# Reshaping a nanobody interface on a Nonlabens PIN domain protein

The target is a PIN domain-containing protein from Nonlabens, possibly one domain of it: MKDRIFVDSNIFIYLLDSKNLQKQRKAGSFLKSIEEADVQISTQVVKEFCNVMINKFKLSETTVRDSLSLFSRMSIADTPISLIQKAIQLKYKYQLQFYDSIIVAAALETHCNILYSEDMQHSQSIEGLQIINPFQN

The starting binder is a nanobody (VHH): QVQLQESGGGLVQPGGSLRLSCAASGDISLRIIMGWYRQSPGKQRELVATIIDENRTDHVYSVKGRFTISRENAKNAWYLQMNSLKPEDTGVYYCHALFLFREDSWGQGTQVTVSS

The predicted pose of the binder on its target:
């Protein structure tokens, strides 16, 4: 019934950025719009989110640890070696940046229909996965 | 549902101080950012300050150095300390909470009037 969607890390990161209110509001509206969806992420997304909170925003240990509860209602996939092998195949087949290929592989292996990412080509389709930039008209 | 209630507004002379309080009740899970907005007569509502935690606050330029946002986790509350108030600070002040996956929450507003 509902699409299974994969959400890239920088959408969550923009939600924290009060210095870019335009992107923060768009990220908030987007995330509200998928409230009822089957949302998939990977441990890579969680790691990138934490790294930004720790190193860019300098948030306290308590805040960073508590923020992990934000992901409690999402499906979170690990990144095993077999996923990395798939990502390498995708990297060479579609000429992707390598870390993008890891995200695409995770979305494919978890059976997502849509990958939301700002950093990839909007409206690109890879092996049935539709890549959409939620910040593009 | 989350309900936000402001308090601490009022009439004050230029150069004076006020402290606004926002109390949150209900389900505060997934709350990410707390803040204060204001609406001056004839203008659109504008951001004043935000807080994630004690290490990350942001204030708009016009209030930087005069206003300080803070929070008190034990009471589910956040505050706006307003010093060196000017007539242009006059307006209705709204507390605000940003949530993951849910509607933003707004207080009903508290009037701040800075006048001789």
């Amino acid at each position: 019934m509902k699409d299974r969607i994969f959400v890239d890390s920088n959408i969550f990161i923009y939600l924290l950025d009060s210095k870019n209110l335009q992107k923060q509001r768009k990220a908030g509206s987007f995330l509200k719009s998928i409230e009822e969806a089957d949302v998939q992420i990977s441990t890579q997304v969680v790691k990138e989110f934490c790294n930004v909170m720790i190193n860019k925003f300098k948030l306290s240990e308590t805040t960073v640890r508590d923020s992990l509860s934000l992901f409690s209602r999402m499906s979170i996939a690990d990144t095993p070696i077999s996923l990395i092998q798939k990502a390498i195949q995708l990297k060479y087949k579609y000429q992707l940046q390598f870390y993008d290929s890891i995200i695409v592989a995770a979305a494919l292996e978890t059976h997502c229909n849509i990958l939301y990412s700002e950093d990839m080509q909007h409206s690109q389709s890879i092996e049935g996965l539709q890549i959409i930039n939620p910040f593009q008209n | 549902q989350v309900q936000l209630q402001e308090s601490g507004g009022g009439l004050v002379q230029p150069g004076g101080s006020l402290r606004l309080s926002c109390a949150a009740s209900g389900d505060i899970s997934l709350r990410i950012i707390m803040g204060w907005y204001r609406q001056s007569p004839g203008k659109q509502r504008e951001l004043v300050a935000t807080i994630i935690d004690e290490n990350r606050t942001d204030h708009v330029y016009s209030v930087k150095g005069r206003f300080t946002i803070s929070r008190e986790n034990a009471k589910n509350a956040w505050y706006l300390q307003m010093n060196s108030l000017k007539p242009e600070d006059t307006g209705v002040y709204y507390c605000h909470a940003l949530f993951l996956f849910r509607e933003d929450s707004w207080g009903q507003g508290t009037q701040v009037t800075v006048s001789s």

The site is largely helical. Target residues Phe12, Leu15, Leu16, Leu31, Ile34, Leu70 and Met74 form a hydrophobic surface that meets CDR1 and CDR3, while CDR2 reaches target Phe57, Leu59, Ser60 and Thr63. The site also carries charged residues, including Lys19, Arg25 and Lys32. Numbering runs sequentially along each chain and follows no antibody scheme.

Every structure and every effect on binding described here is computed rather than measured. Each variant is built on the best design so far, the incumbent, and compared with it.

## 1. L30G

Binder Leu30, in CDR1, rests against target Leu70. The glycine variant is predicted to underperform the incumbent by a wide margin. It has no reliable pose to inspect, but glycine removes a hydrophobic contact and loosens the backbone, and the starting interface may be unable to absorb that.

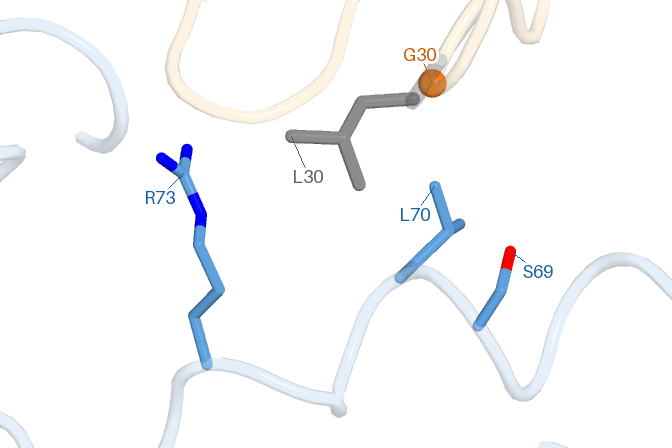
L30G near target Ser69, Leu70 and Arg73, with the old side chain gray, the new residue orange and target residues blue. Each close-up shows one of several predicted models, with close polar atoms joined by dashes; a bond that most other predictions lack is treated as absent in the text.

## 2. T50S/D53E/R56N

All three sit in CDR2. Thr50 hydrogen-bonds to target Ser18, Asp53 hydrogen-bonds to target Ser60 and Thr63, and Arg56 lies against target Phe57 and Leu59. Predicted binding is severely impaired, and the placement becomes uncertain. Glutamate's extra carbon could push the carboxylate past its partners, although the three effects cannot be separated.

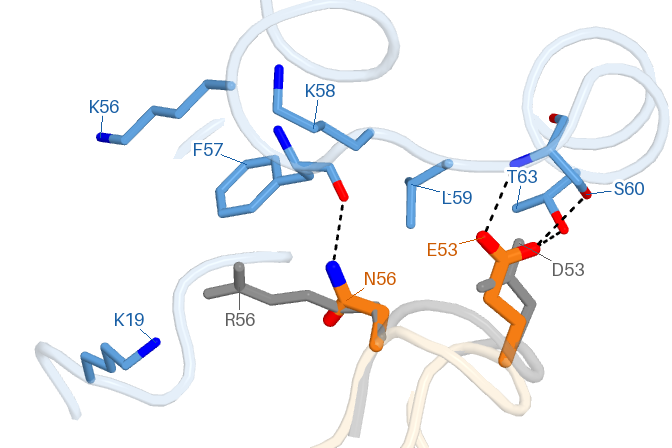
D53E and R56N beside target Phe57, Leu59, Ser60 and Thr63.

## 3. I33L/L100I/F101I

Ile33 in CDR1 touches target Leu16. In CDR3, Leu100 meets target Phe12, Leu31 and Leu70, and Phe101 meets target Leu31, Ile34, Glu35 and Met74. Against the incumbent, this set is predicted to make a far poorer binder, with no dependable pose. All three positions stay hydrophobic, which suggests that shape matters as well.

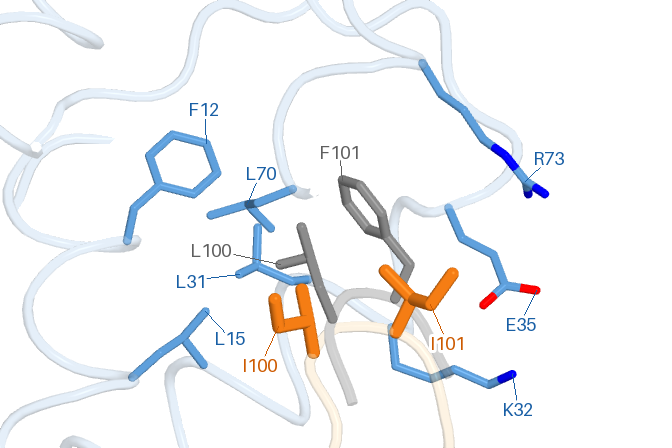
L100I and F101I among target Phe12, Leu15, Leu31, Glu35 and Leu70.

## 4. D53T/L98M/L100R

Here Asp53 and Leu100 change together with CDR3's Leu98, which contacts target Leu15 and Gln24. Predicted affinity declines steeply, and no trustworthy complex emerges. Placing arginine's charge among hydrophobic residues is one plausible cost, and losing the Asp53 carboxylate is another.

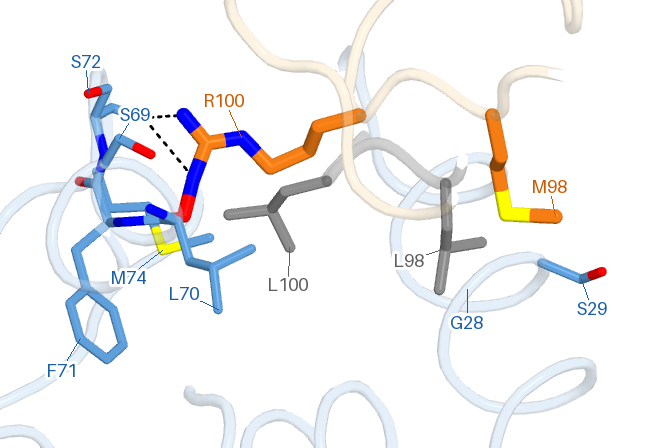
L98M and L100R with target Gly28, Ser29, Leu70, Phe71 and Met74.

## 5. F101W

The binder's Phe101 ring, lying across target Leu31, Ile34, Glu35 and Met74, grows into an indole. The variant roughly matches the incumbent in predicted binding and is not kept. Tryptophan retains those neighbours and adds target Arg73, while binder Asp58 stops packing against target Lys19. There seems to be room for a larger aromatic, but no net reward.

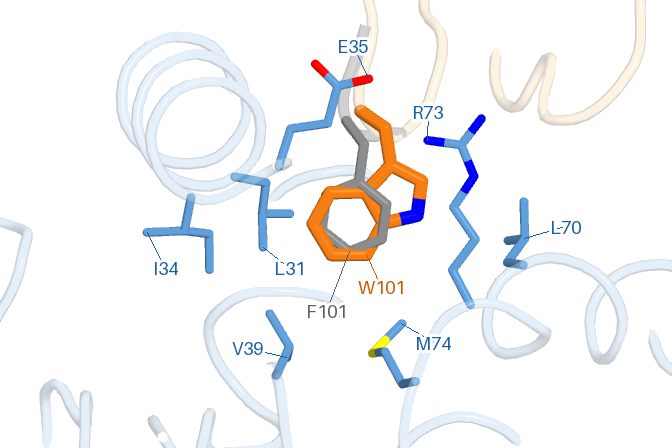
F101W among target Leu31, Ile34, Glu35, Arg73 and Met74.

## 6. I33L/T50M/N55L

Binder Ile33 and Thr50 contact target Leu16 and Ser18 respectively, while Asn55 in CDR2 only grazes the target loop from Lys58 to Ser60. Modelled binding is badly impaired, and the pose is unresolved. Methionine cannot replace the threonine hydroxyl, and I33L recurs from variant 3, but no single substitution can be blamed.

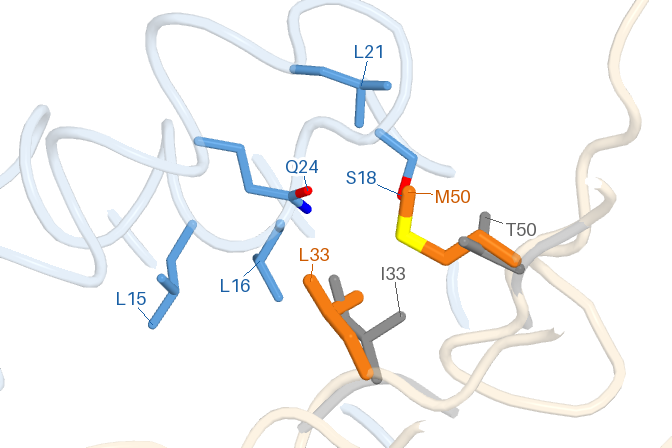
I33L and T50M laid onto the earlier design's pose, near target Leu15, Leu16, Ser18 and Leu21.

## 7. I33A

Binder Ile33, the neighbour of target Leu16, is cut back to a methyl side chain. This is predicted to leave a much poorer binder than the incumbent. The new contacts cannot be read reliably, but alanine is probably too small to fill the space against Leu16 or to support the nearby loops.

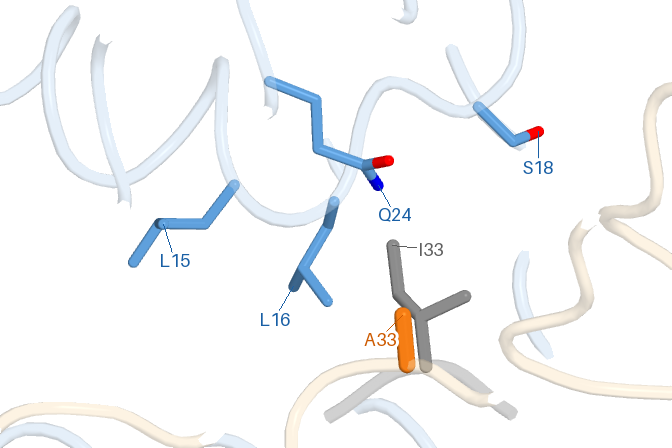
I33A facing target Leu15, Leu16, Ser18 and Gln24.

## 8. F101I

Isoleucine now replaces binder Phe101 alone, removing the ring from target Leu31, Ile34, Glu35 and Met74. Computed affinity falls sharply, with no convincing pose. Since tryptophan is tolerated, the patch appears to need a broad, flat side chain. This substitution could by itself account for variant 3.

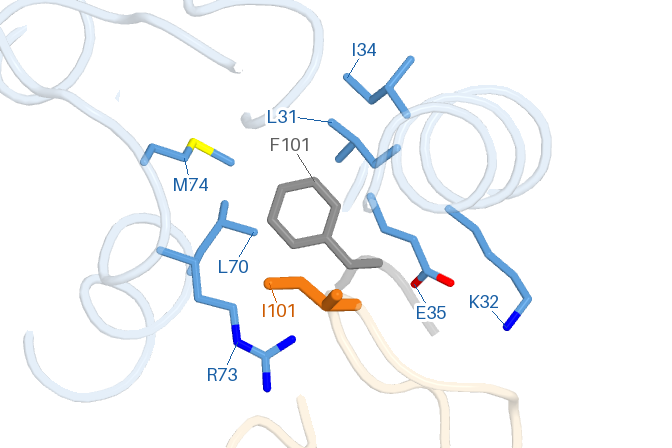
F101I among target Leu31, Ile34, Glu35, Leu70 and Met74.

## 9. I52V/L98K/F101I

Ile52 in CDR2 bridges target Leu16 and Leu59, binder Leu98 meets target Leu15 and Gln24, and binder Phe101 again loses its ring. The set is predicted to underperform the incumbent badly, and its placement is unreliable. Because F101I is so costly alone, we learn little about the other two substitutions.

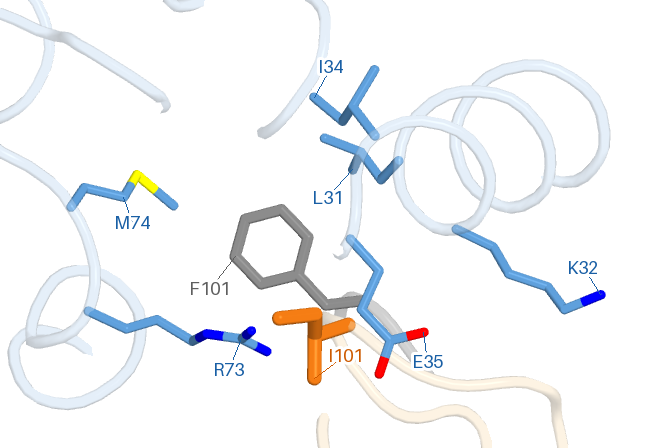
F101I laid onto the earlier design's pose, beside target Leu31, Ile34, Glu35 and Met74.

## 10. I52E/L98G/L100F

These three aliphatic binder residues cover much of the site, including target Phe12, Leu15, Leu16, Leu59 and Leu70. Predicted binding is greatly impaired, again without a settled pose. A buried charge at 52, a cavity at 98 or crowding at 100 could each contribute. The starting design remains the incumbent.

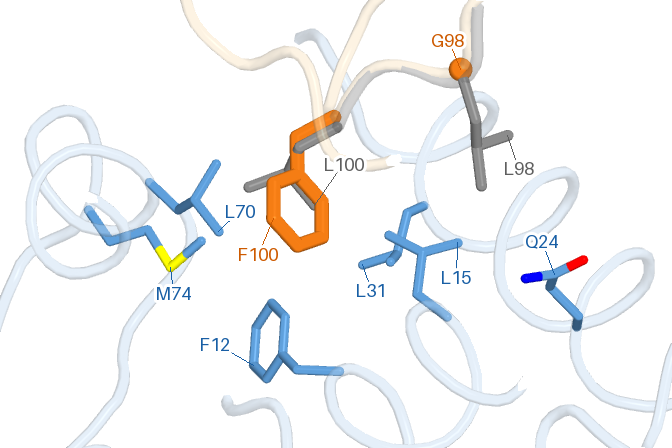
L98G and L100F laid onto the earlier design's pose, near target Phe12, Leu15, Gln24 and Leu70.

## 11. L30G/R56Y/D104E

Binder Leu30 touches target Leu70, binder Arg56 lies along target Phe57 and Leu59, and Asp104 in CDR3 has no consistent partner. Against the incumbent, the set is predicted to make a better binder, and all three substitutions are carried forward.

Glu104 forms a salt bridge with target Arg25, presumably through its longer reach. Tyr56 keeps both of arginine's neighbours and may suit them better with its ring. Gly30 only brushes target Leu70, and binder Leu100 loses target Leu31. Since L30G alone is very damaging, one or both companions apparently compensate, though we cannot say which.

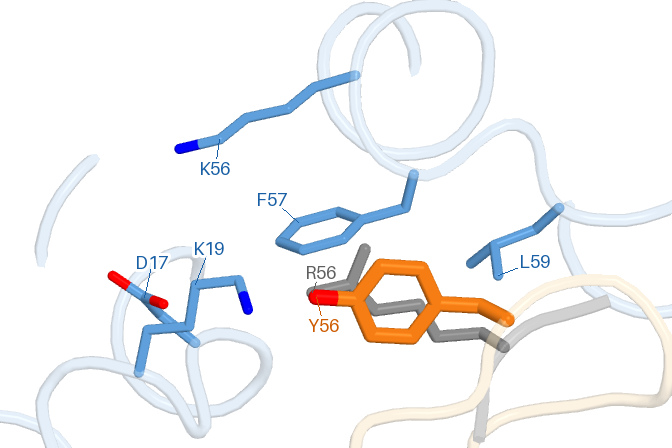
R56Y beside target Lys19, Phe57 and Leu59.

## 12. I33V

Binder Ile33, still against target Leu16, loses one carbon. Predicted affinity improves, and this variant becomes the incumbent. Val33 makes only light contact with target Leu15, Leu16, Ser18 and Gln24, but binder Ile32 now reaches Leu16. A small trim may let CDR1 settle closer while preserving the branched bulk that alanine lacks.

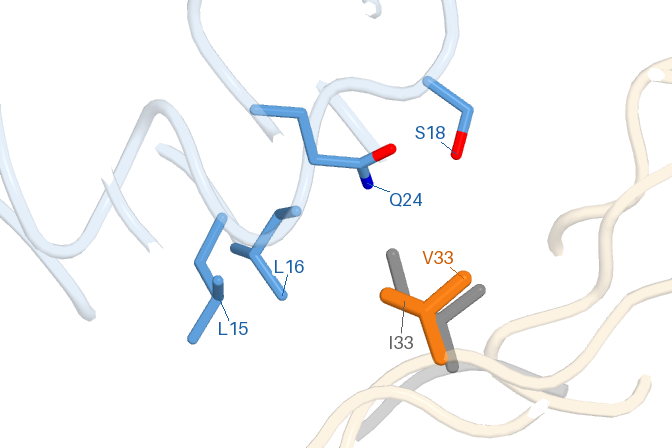
I33V facing target Leu15, Leu16, Ser18 and Gln24.

## 13. I52Q

An amide side chain replaces binder Ile52 between target Leu16 and Leu59. The variant is predicted to fall far short of the incumbent. Gln52 still touches Leu16 and hydrogen-bonds to its backbone, but gives up Leu59. Binder Ile32 also loses target Leu16, and binder Phe101 loses target Glu35. One hydrogen bond apparently does not repay the lost packing.

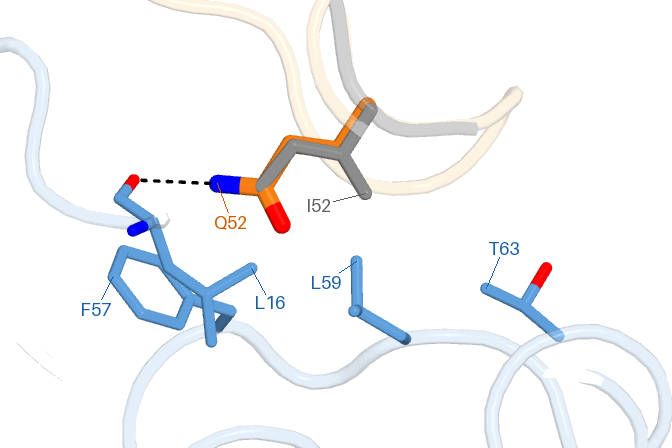
I52Q among target Leu16, Phe57, Leu59 and Thr63.

## 14. D53T

Binder Asp53 rests on target Leu59 and Thr63, and hydrogen-bonds to Thr63 and to both the backbone and side chain of target Ser60. With threonine, modelled binding is severely impaired and no reliable pose remains. A single hydroxyl probably cannot sustain a network built around two carboxylate oxygens.

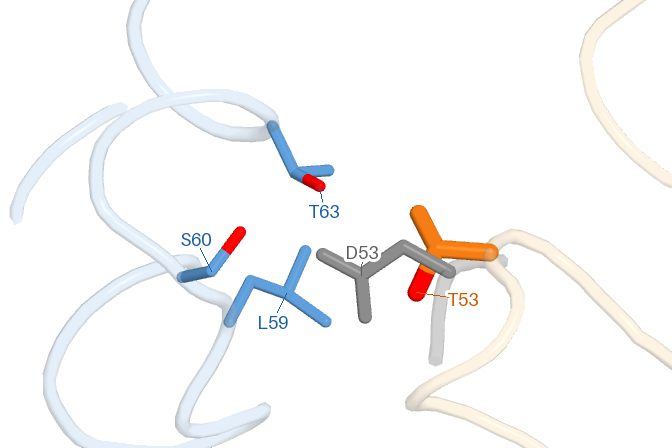
D53T beside target Leu59, Ser60 and Thr63.

## 15. N55R

Binder Asn55 skims the target from Phe57 to Ser60. Arginine is predicted to leave binding essentially unchanged, so the incumbent stays. Arg55 does settle against target Ser60, but the position seems too peripheral for that contact to matter much.

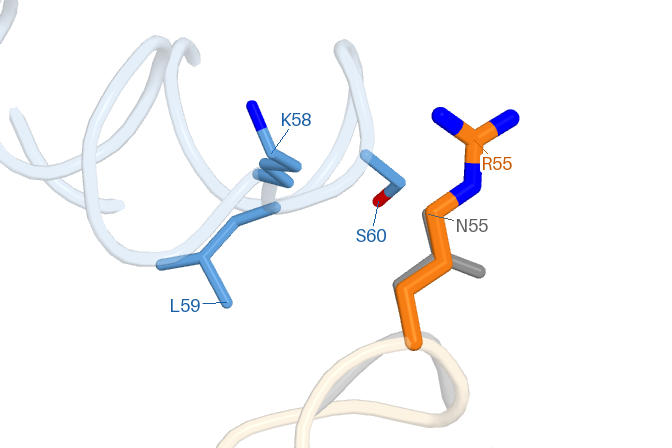
N55R next to target Lys58, Leu59 and Ser60.

## 16. Y56D

Binder Tyr56, covering target Phe57 and Leu59, becomes a short acid. Predicted affinity declines from the incumbent's. Asp56 holds Leu59 but no longer reaches Phe57. Arginine and tyrosine both span the pair, so length and packing surface probably matter here.

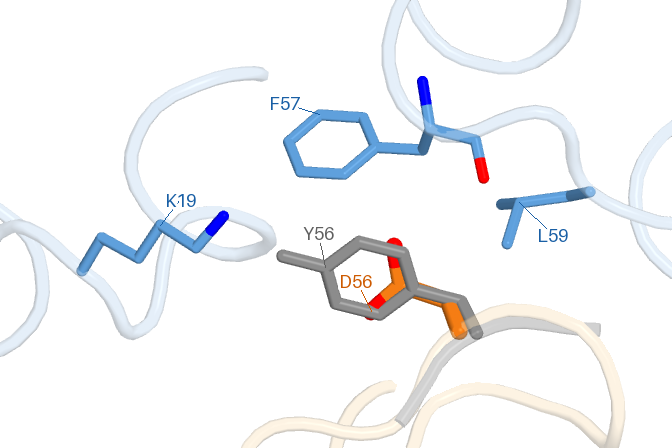
Y56D near target Lys19, Phe57 and Leu59.

## 17. F101L

In the incumbent, Phe101 contacts target Leu31, Ile34, Glu35, Arg73 and Met74. The leucine variant is predicted to underperform it heavily. Only the Leu31 and Met74 contacts survive. Taken with the isoleucine and tryptophan results, this suggests that covering the patch takes an aromatic ring.

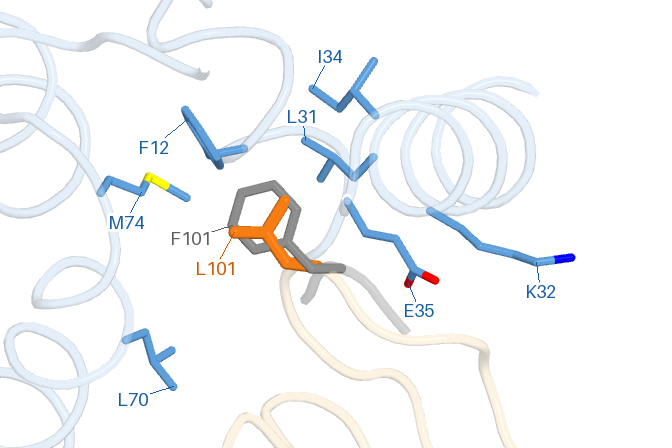
F101L among target Leu31, Ile34, Glu35 and Met74.

## 18. L100M

Binder Leu100 now sits against target Phe12 and Leu70. With methionine, predicted binding improves, and the substitution is kept. Met100 retains both contacts and adds target Leu15, while binder Phe101 gains target Phe12. The flexible, unbranched chain probably fits more closely and lets the adjacent ring settle too.

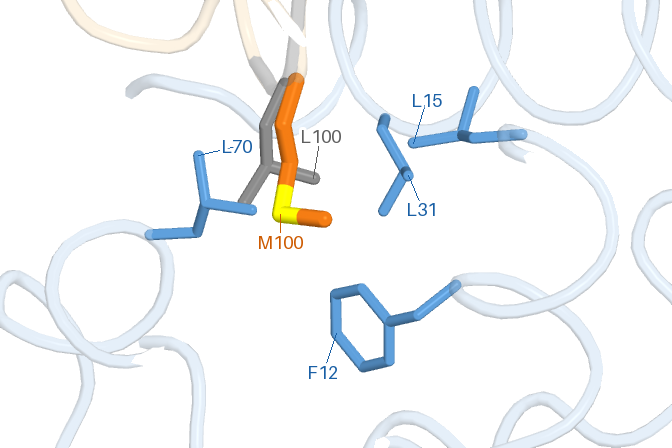
L100M among target Phe12, Leu15, Leu31 and Leu70.

## The final design and what this target wants

The best design carries L30G/I33V/R56Y/L100M/D104E and is predicted to bind far better than the start, with a confidently modelled interface.

Its sequence is: QVQLQESGGGLVQPGGSLRLSCAASGDISGRIVMGWYRQSPGKQRELVATIIDENYTDHVYSVKGRFTISRENAKNAWYLQMNSLKPEDTGVYYCHALFMFREESWGQGTQVTVSS

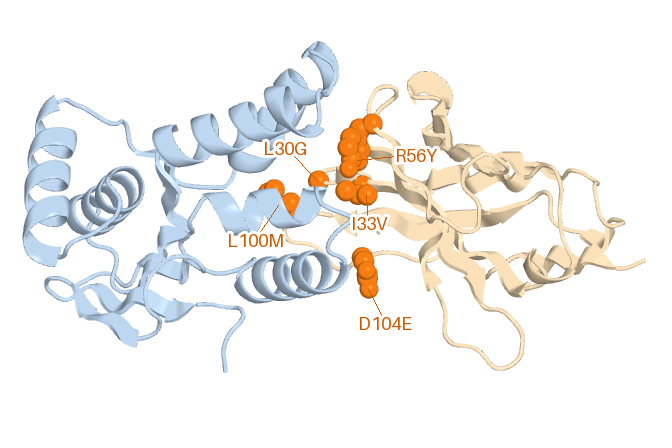
The whole final complex, with the target pale blue, the binder pale orange and side chains that differ from the start as orange spheres.

The predictions favor a closely fitted hydrophobic centre. In CDR3, that means an aromatic at 101 against target Leu31, Ile34 and Met74, and methionine at 100 against target Phe12, Leu15 and Leu70. In CDR1, they favor a small branched valine at 33 beside target Leu16. Binder Ile32, Leu98 and framework Leu47 add further packing, although none is tested alone.

In CDR2, they favor a hydrophobic side chain at 52 to bridge target Leu16 and Leu59, aspartate at 53 to hydrogen-bond with target Ser60 and Thr63, and a large residue such as tyrosine at 56 to span target Phe57 and Leu59. Binder Asp58 and Glu104 pair with target Lys19 and Arg25 respectively, though the separate worth of these salt bridges is unknown.

The predictions argue against leucine or isoleucine at 101, alanine at 33, glutamine at 52, threonine at 53 and aspartate at 56. Glycine at 30 also deserves caution: it is carried along with two other substitutions, and on its own it sharply weakens predicted binding.